Reading the interface of a CheW minibinder

The starting design is a 70-residue minibinder that lays its second helix across CheW, a chemotaxis protein from Methanomicrobiales, with help from its first helix and connecting loop. All structures and binding effects here are computed, not measured.

Target: MHDVVEFALGKENYALDIEYAREIVEMMPITPIPRAPHYLKGIINLRGEITNILDINQMLGISASTEFGGKKIIILSPEACGGENIGIIVDDVYSVIQIHEADIEHLGDSITELSGYIKGILQVSGRGLTEKKDEKNLLIWIDIYRLLSDLLGE

Starting binder: NPYVSKEEYLEAKELYKKRKGEYEAYVEAMKKNPEEYNEFDAEFYEKAVAYVQAQYEYREARRIYLKQLQ

Predicted structure:
């Protein structure tokens, strides 16, 4: 049984484990860092502390399209990133949902080379939805800890 | 052209340590004298930007240098 944060990035819906999310904030002006690598969008000042804002699209094989403007920032817990203050830009955040083992499609040894940061696929049935309530939502369950470790060279 | 010499790697590491110390000292001074500091202060942002820039330049240098050893 897992609690996960459901979020949108690019054309897909994703999930990350709730213990790696500290808070969700609205997009705000980001202070750019001169000559930063492409994945470092810059910093924000969150209540007197700086937070490094990262774009993880390339690590997930998402094209560098400018069609999607991030609407939310997920502030990660220290457990995700070695005690650093890090936020990731996402297109939107929907909910915290509980996932049961039966809802998990494990990838086993068939993990694709495009993204080794996928833990599995989650099938989530909508409850009380207005339209297409018999459709299942597929969430790509990511290993944010491993993703950040590789991105930051840790 | 992704190449980093040992000297460049060590220089990036030392600059990172210096900028981190300068930033942390400024933040500590803010905490001790909150009425004399403004969290939207231009100097706060200048020190924060310098710190984070050096941090990520060091990370990139380290990644390149360590890969060259393989």
């Amino acid at each position: 049984m897992h609690d996960v944060v459901e979020f949108a990035l690019g054309k897909e819906n994703y999930a990350l484990d709730i213990e790696y999310a500290r808070e969700i904030v609205e997009m705000m002006p980001i202070t750019p860092i001169p000559r930063a690598p492409h994945y470092l969008k810059g910093i924000i000042n969150l209540r007197g502390e700086i937070t490094n804002i990262l774009d993880i699209n390339q690590m997930l094989g998402i094209s560098a399209s400018t069609e999607f403007g991030g609407k939310k920032i997920i502030i990660l817990s220290p457990e995700a990133c070695g005690g650093e203050n890090i936020g990731i830009i996402v297109d939107d955040v929907y909910s915290v949902i509980q996932i049961h083992e039966a809802d998990i499609e494990h990838l086993g040894d068939s993990i694709t080379e495009l993204s080794g940061y996928i833990k599995g696929i989650l099938q989530v049935s909508g409850r009380g939805l207005t339209e297409k309530k018999d459709e299942k939502n597929l969430l790509i369950w990511i290993d944010i800890y491993r993703l950040l470790s590789d991105l930051l060279g840790e | 052209n992704p190449y980093v010499s040992k000297e460049e790697y060590l220089e990036a590491k030392e600059l990172y340590k210096k900028r981190k110390g300068e930033y942390e000292a400024y933040v500590e001074a803010m905490k001790k004298n909150p009425e004399e500091y403004n969290e939207f202060d231009a100097e706060f942002y200048e020190k924060a930007v310098a710190y984070v820039q050096a941090q990520y330049e060091y990370r990139e240098a380290r990644r390149i240098y360590l890969k060259q050893l393989q």

Each candidate adds mutations to the baseline, the best binder so far.

Binder Glu39 hydrogen-bonds to target Asn45 and Gly48, Tyr45 contacts target Asn45, and Arg59 forms salt bridges with target Glu84 and Glu154. Do p.Glu39Arg, p.Tyr45Phe and p.Arg59Glu send binding up, down or flat?

Prediction: Far down, with no reliable placement on the target. Putting Glu59 near acidic partners is a plausible cause.

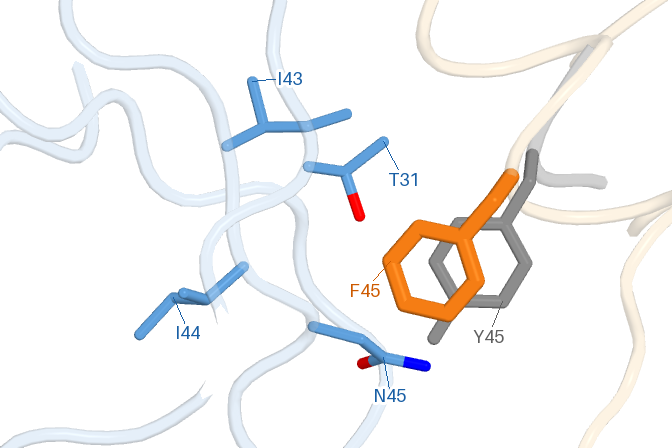
p.Tyr45Phe near target Thr31 and Asn45, with the old side chain gray, the new orange and target residues blue. Each close-up shows one of several predicted models, with close polar atoms joined by dashes; the discussion ignores those that don't recur across predictions.

Binder Phe44 touches target Asn45 and Ile50, Tyr56 sits among target Pro37, Tyr39, Leu40 and Leu152, and Glu60 hydrogen-bonds to target Tyr39. How does affinity change with p.Phe44Asn, p.Tyr56Val and p.Glu60Ile?

Prediction: It falls steeply, and the pose is uncertain. Removing both rings probably sacrifices much hydrophobic burial.

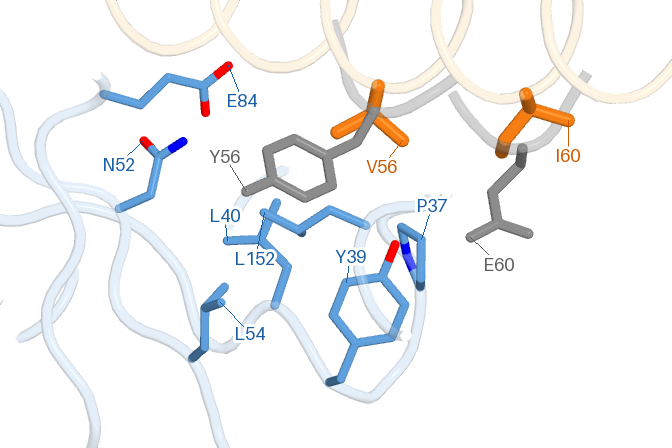
p.Tyr56Val and p.Glu60Ile near target Pro37, Tyr39 and Leu40.

Binder Gln53 hydrogen-bonds to the backbone of target Pro34, while Arg59 pairs with target acids. True or false: p.Gln53Glu with p.Arg59Phe binds less tightly than the baseline?

Prediction: True. Glu53 gains a salt bridge to target Arg35 but loses the backbone bond, and Phe59 keeps only target Leu152. The new charge pair apparently cannot cover these losses.

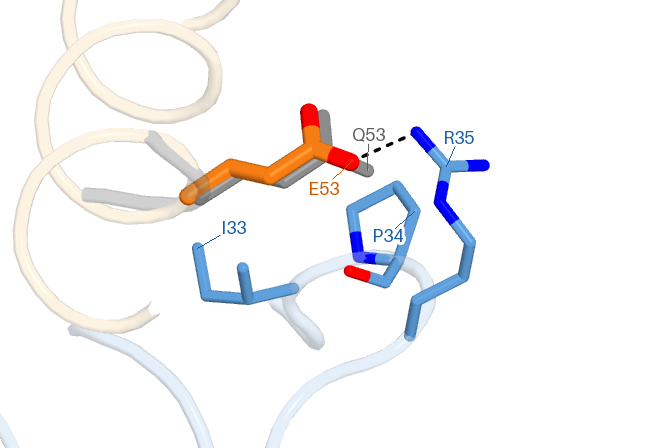
p.Gln53Glu near target Ile33, Pro34 and Arg35.

Binder Val49 rests against target Ile33, Glu39 bonds to target Asn45 and Gly48, and Arg63 to the backbone of target Leu151. What do p.Glu39Arg, p.Val49Ser and p.Arg63Gln do to affinity?

Prediction: They lower it. Arg39 disengages, Gln63 only touches target Gly153, and Ser49 grazes a patch for which it is probably too small and polar.

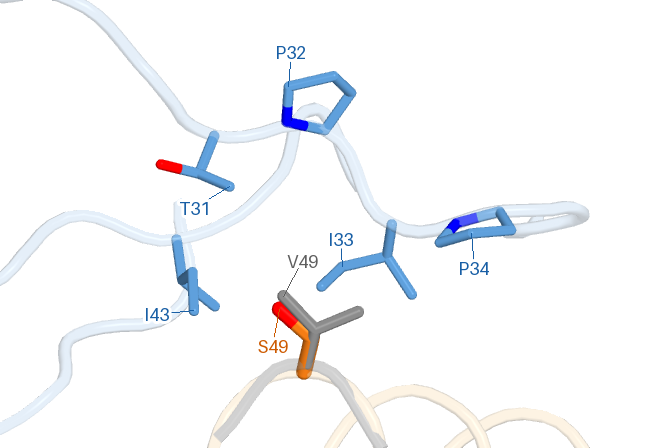
p.Val49Ser near target Thr31, Ile33 and Ile43.

Binder Tyr23 and Phe44 meet target Ile50, and Tyr56 hydrogen-bonds to target Asn52 from its hydrophobic pocket. Do p.Tyr23Trp, p.Phe44Tyr and p.Tyr56Trp give a tighter or looser binder?

Prediction: Neither; affinity roughly matches the baseline, which stays. Trp56 reaches target Leu54 but leaves Pro37, and binder Glu39 loses its hydrogen bonds. Gains and losses may cancel.

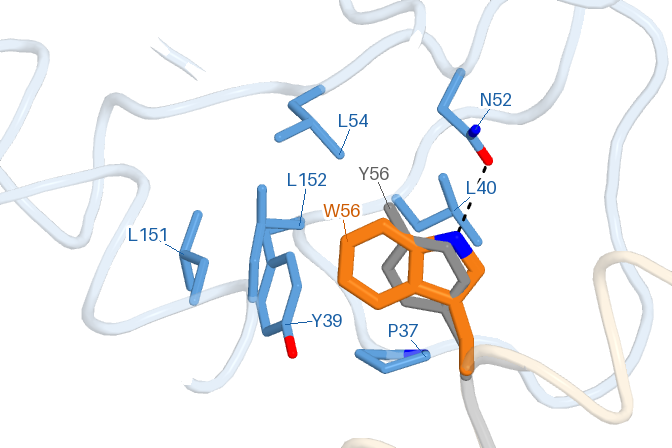
p.Tyr56Trp near target Tyr39, Leu40 and Leu54.

Binder Tyr23 and Phe44 share target Ile50, while Met30 has no lasting target contact. Up, down or flat for p.Tyr23Phe, p.Met30Asn and p.Phe44Asn?

Prediction: Down. Phe23 keeps its contact, but Asn44 disengages. Binder Phe40 moves in, apparently without making up for the missing ring and Glu39's lost bonds.

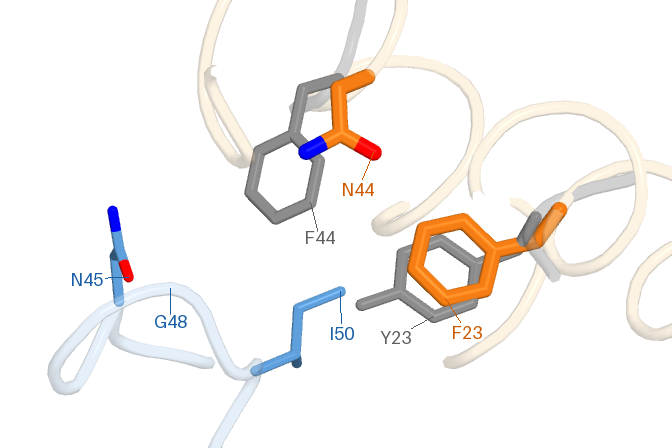
p.Phe44Asn and p.Tyr23Phe near target Asn45 and Ile50.

Binder Asn38 lies in the loop, free of the target, and Tyr56 occupies the pocket by target Leu40. Describe the affinity change from p.Asn38Gln and p.Tyr56Trp.

Prediction: It rises, making this the baseline. Gln38 stays free, and Glu39's bonds disappear. Trp56 adds target Leu54 while retaining Pro37 and the Asn52 bond. The larger ring probably fills the pocket better, though it is never tested alone.

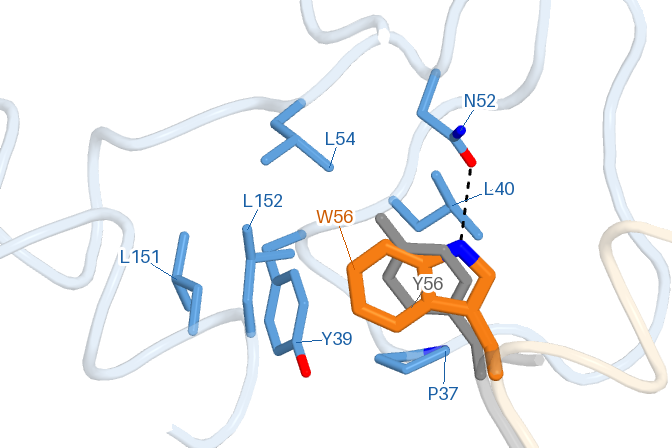
p.Tyr56Trp near target Pro37, Asn52 and Leu54.

Binder Val52 touches target Ile33 and Ile43, Glu57 now only brushes target Arg35, and Arg63 is disengaged. True or false: p.Val52Ile, p.Glu57Phe and p.Arg63Lys weaken binding?

Prediction: False; binding tightens, and all three carry forward. Ile52 reaches target Ile50, while Phe57 has no stable contact. Lys63 bonds to target Leu151's backbone, and binder Glu60 to target Tyr39. These restored bonds may contribute.

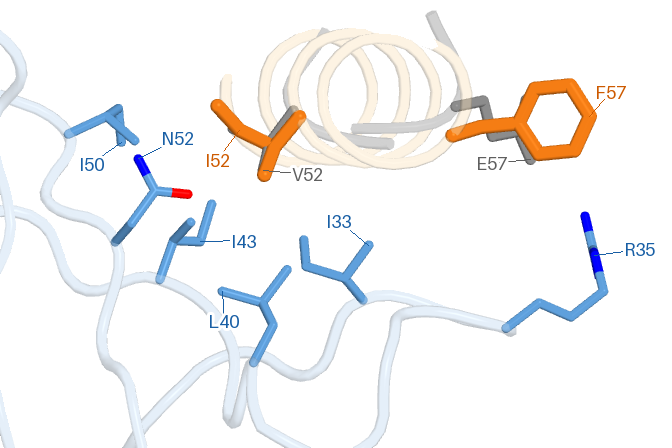
p.Val52Ile and p.Glu57Phe near target Ile33, Arg35 and Ile50.

Binder Lys6 and Ala42 make no lasting target contact, while Ile52 spans target Ile33, Ile43 and Ile50. What do p.Lys6Glu, p.Ala42Pro and p.Ile52Val do to affinity?

Prediction: They raise it, giving a new baseline. Val52 gives up target Ile50 and the other two remain free, so contacts do not explain the gain. Proline might steady the start of the second helix.

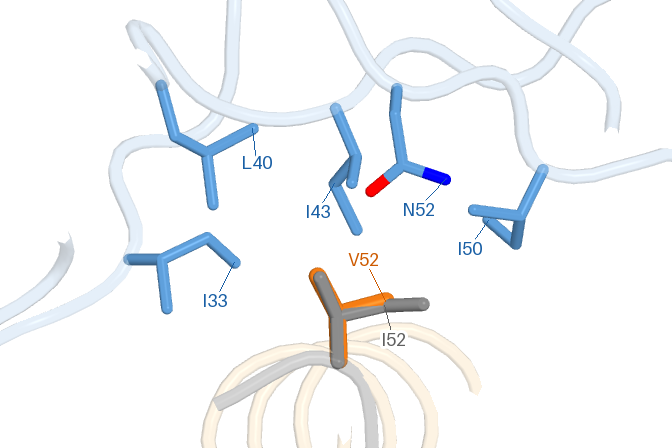
p.Ile52Val near target Ile33, Ile43 and Ile50.

Binder Val52 meets target isoleucines, Gln55 skims target Asn52 and Glu84, and Arg62 bonds to target Gly153's backbone. Tighter or looser with p.Val52Lys, p.Gln55Asp and p.Arg62Leu?

Prediction: Much looser, with no dependable pose. Lysine would bury a charge, and aspartate may repel target Glu84.

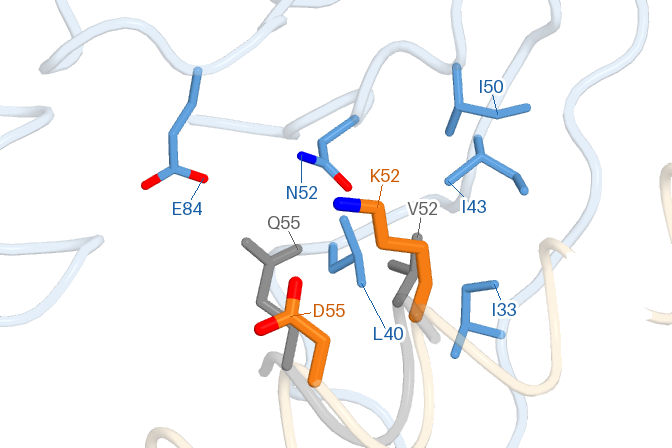
p.Val52Lys and p.Gln55Asp near target Ile43, Asn52 and Glu84.

Binder Tyr45 leans on target Asn45, and Arg62 bonds to target Gly153. Is binding up, down or flat after p.Tyr45Thr and p.Arg62Lys?

Prediction: About flat, so the baseline stays. Thr45 just brushes target Thr31 and Lys62 disengages, suggesting that neither original contact is essential.

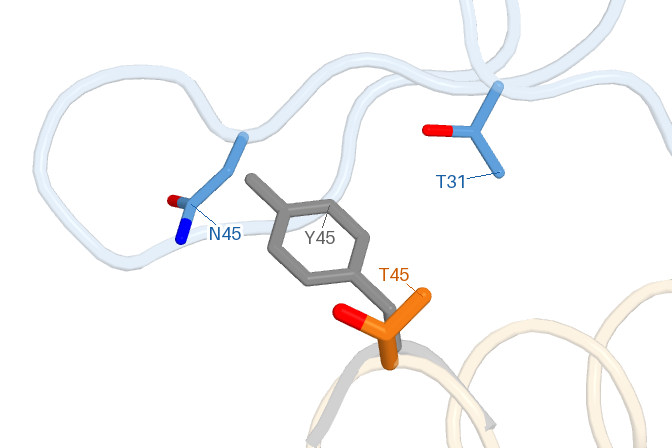
p.Tyr45Thr near target Thr31 and Asn45.

Binder Ala48 sits against target Ile50, and Arg62 reaches target Gly153. How does affinity respond to p.Ala48Thr and p.Arg62Gln?

Prediction: It falls. Thr48 keeps its contact, but binder Phe44 and Tyr45 lose theirs. Gln62 disengages, as Lys62 did without evident cost, so crowding by threonine seems the likelier cause.

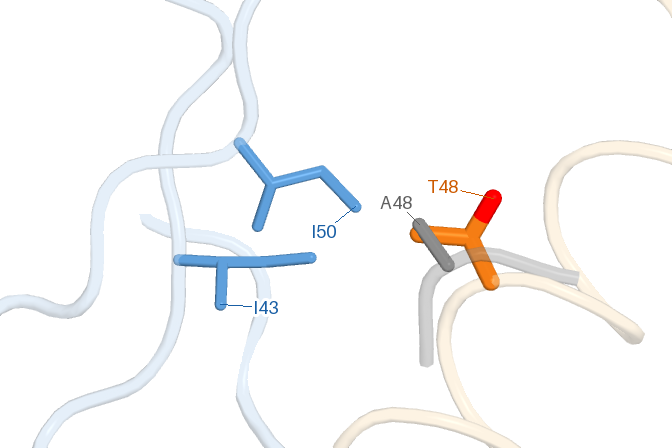
p.Ala48Thr near target Ile43 and Ile50.

Binder Phe44 covers target Ile50, Val52 meets target Ile33 and Ile43, and Lys63 bonds to target Leu151. True or false: p.Phe44Val, p.Val52Glu and p.Lys63Tyr loosen binding?

Prediction: True, by a wide margin. Val44 and Tyr63 disengage. Glu52 hydrogen-bonds to target Asn52 but loses Ile43, and its charge probably suits this oily patch poorly.

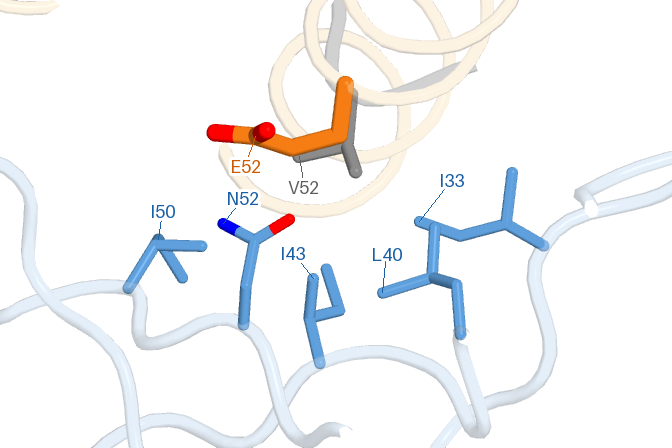
p.Val52Glu near target Ile33, Ile43 and Asn52.

Binder Tyr23 touches target Ile50, Val49 touches target Ile33, and Gln55 lies near target Glu84. What happens to affinity with p.Tyr23Trp, p.Val49Leu and p.Gln55Glu?

Prediction: It drops sharply. Trp23 keeps its contact and Leu49 adds target Thr31 and Ile43, but Trp56 loses its hydrogen bond. Glu55 sits close to target Glu84, so repulsion is a likely contributor.

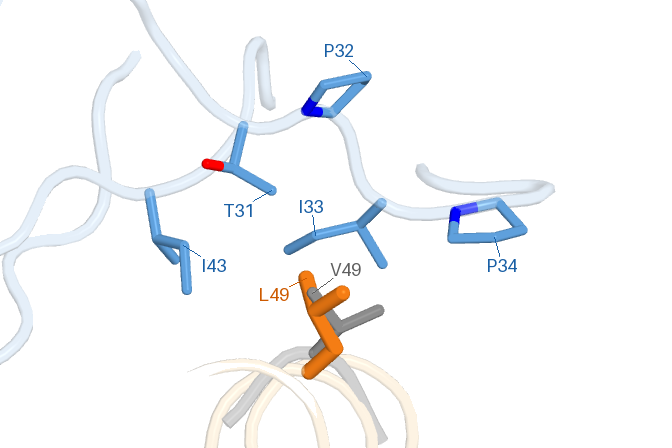
p.Val49Leu near target Thr31, Ile33 and Ile43.

Binder Val49 and Gln53 flank target Ile33, and Arg62 bonds to target Gly153. Do p.Val49Gln, p.Gln53Asn and p.Arg62Trp make binding tighter or looser?

Prediction: Far looser. Trp62 scarcely reaches the target, yet Gln49 gains a bond to target Pro32's backbone and Asn53 keeps the one to Pro34. Contacts alone do not explain so large a drop.

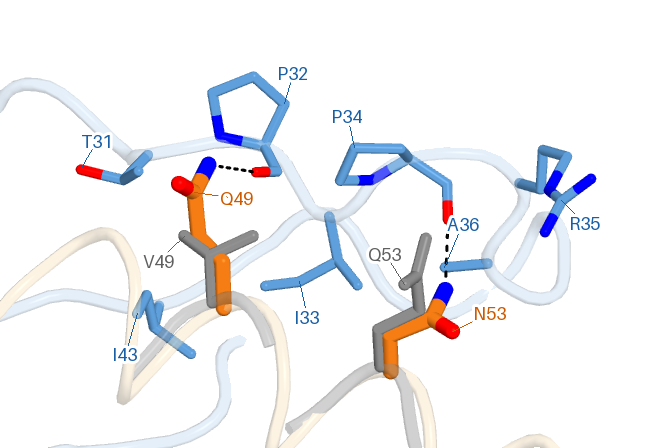
p.Val49Gln and p.Gln53Asn near target Pro32, Ile33 and Pro34.

Binder Tyr23 meets target Ile50, Trp56 fills the pocket, and Glu60 bonds to target Tyr39. Up, down or flat for p.Tyr23Glu, p.Trp56Glu and p.Glu60Ile?

Prediction: Far down. Glu23 and Ile60 make only glancing contact, and Glu56 keeps just target Tyr39 and Leu40. Replacing rings with charges probably leaves hydrophobic surface uncovered.

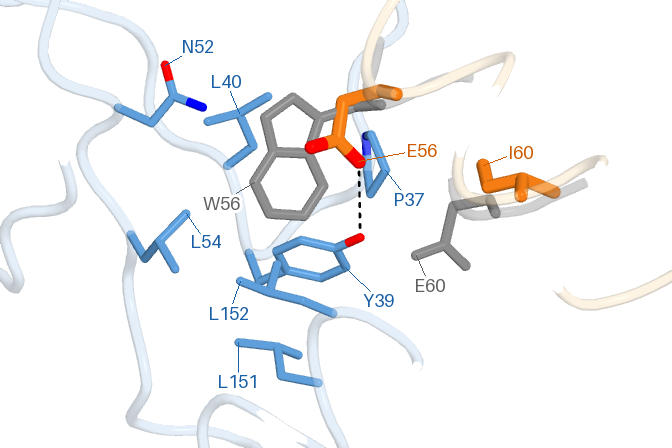
p.Trp56Glu and p.Glu60Ile near target Pro37, Tyr39 and Leu40.

Binder Tyr37 is free of the target, Gln53 bonds to target Pro34, and Arg59 pairs with target Glu84. Describe the effect of p.Tyr37Ser, p.Gln53Phe and p.Arg59Leu on affinity.

Prediction: It falls. Ser37 stays free, Phe53 lies against target Ile33 and Arg35, and Leu59 retains only target Leu152. Nonpolar contact seemingly cannot replace the lost salt bridge and hydrogen bonds.

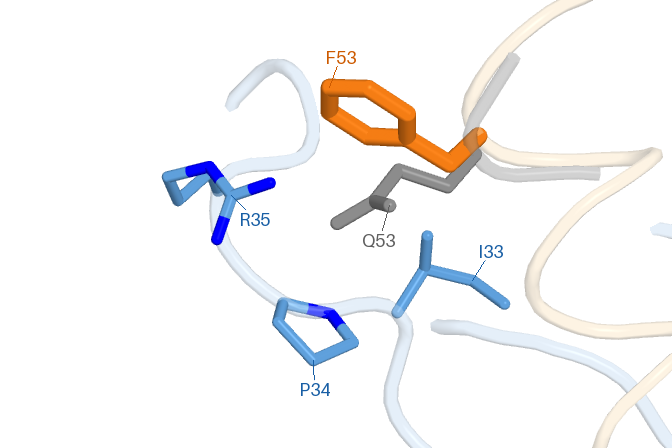
p.Gln53Phe near target Ile33, Pro34 and Arg35.

The best design carries p.Lys6Glu, p.Asn38Gln, p.Ala42Pro, p.Tyr56Trp, p.Glu57Phe and p.Arg63Lys. Its interface is confidently modelled, and its predicted binding is far better than the starting design's.

Final binder: NPYVSEEEYLEAKELYKKRKGEYEAYVEAMKKNPEEYQEFDPEFYEKAVAYVQAQWFYREARKIYLKQLQ

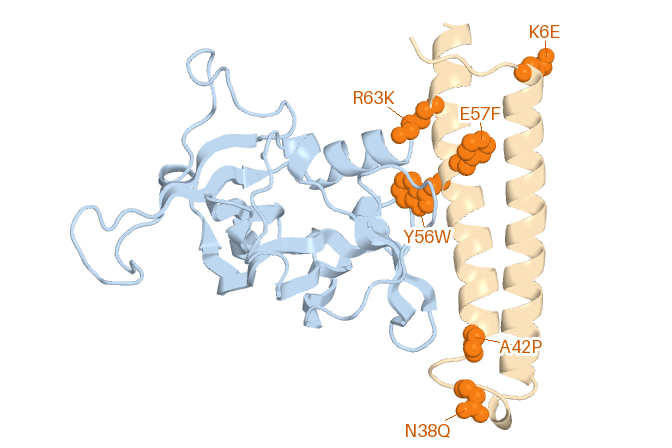
The final complex, with the target pale blue, the binder pale orange and side chains that differ from the start as orange spheres.

The predictions favor a hydrophobic core with polar edges, although mutations came in groups and individual roles remain inferences. Binder position 56 wants a large aromatic, with tryptophan reaching target Pro37, Tyr39, Leu40, Leu54 and Leu152 while bonding to Asn52. Target Ile33, Ile43 and Ile50 suit compact nonpolar side chains at binder positions 48, 49 and 52, flanked by rings at 23 and 44.

Around the edge, the predictions favor binder Gln53 for target Pro34's backbone, Arg59 for target Glu84, Glu60 for target Tyr39, and Lys63 for target Leu151's backbone. Positions 45 and 62 look more tolerant. They disfavor charges at 52 or 56, acids at 55 or 59, extra bulk at 48, and losing the ring at 44.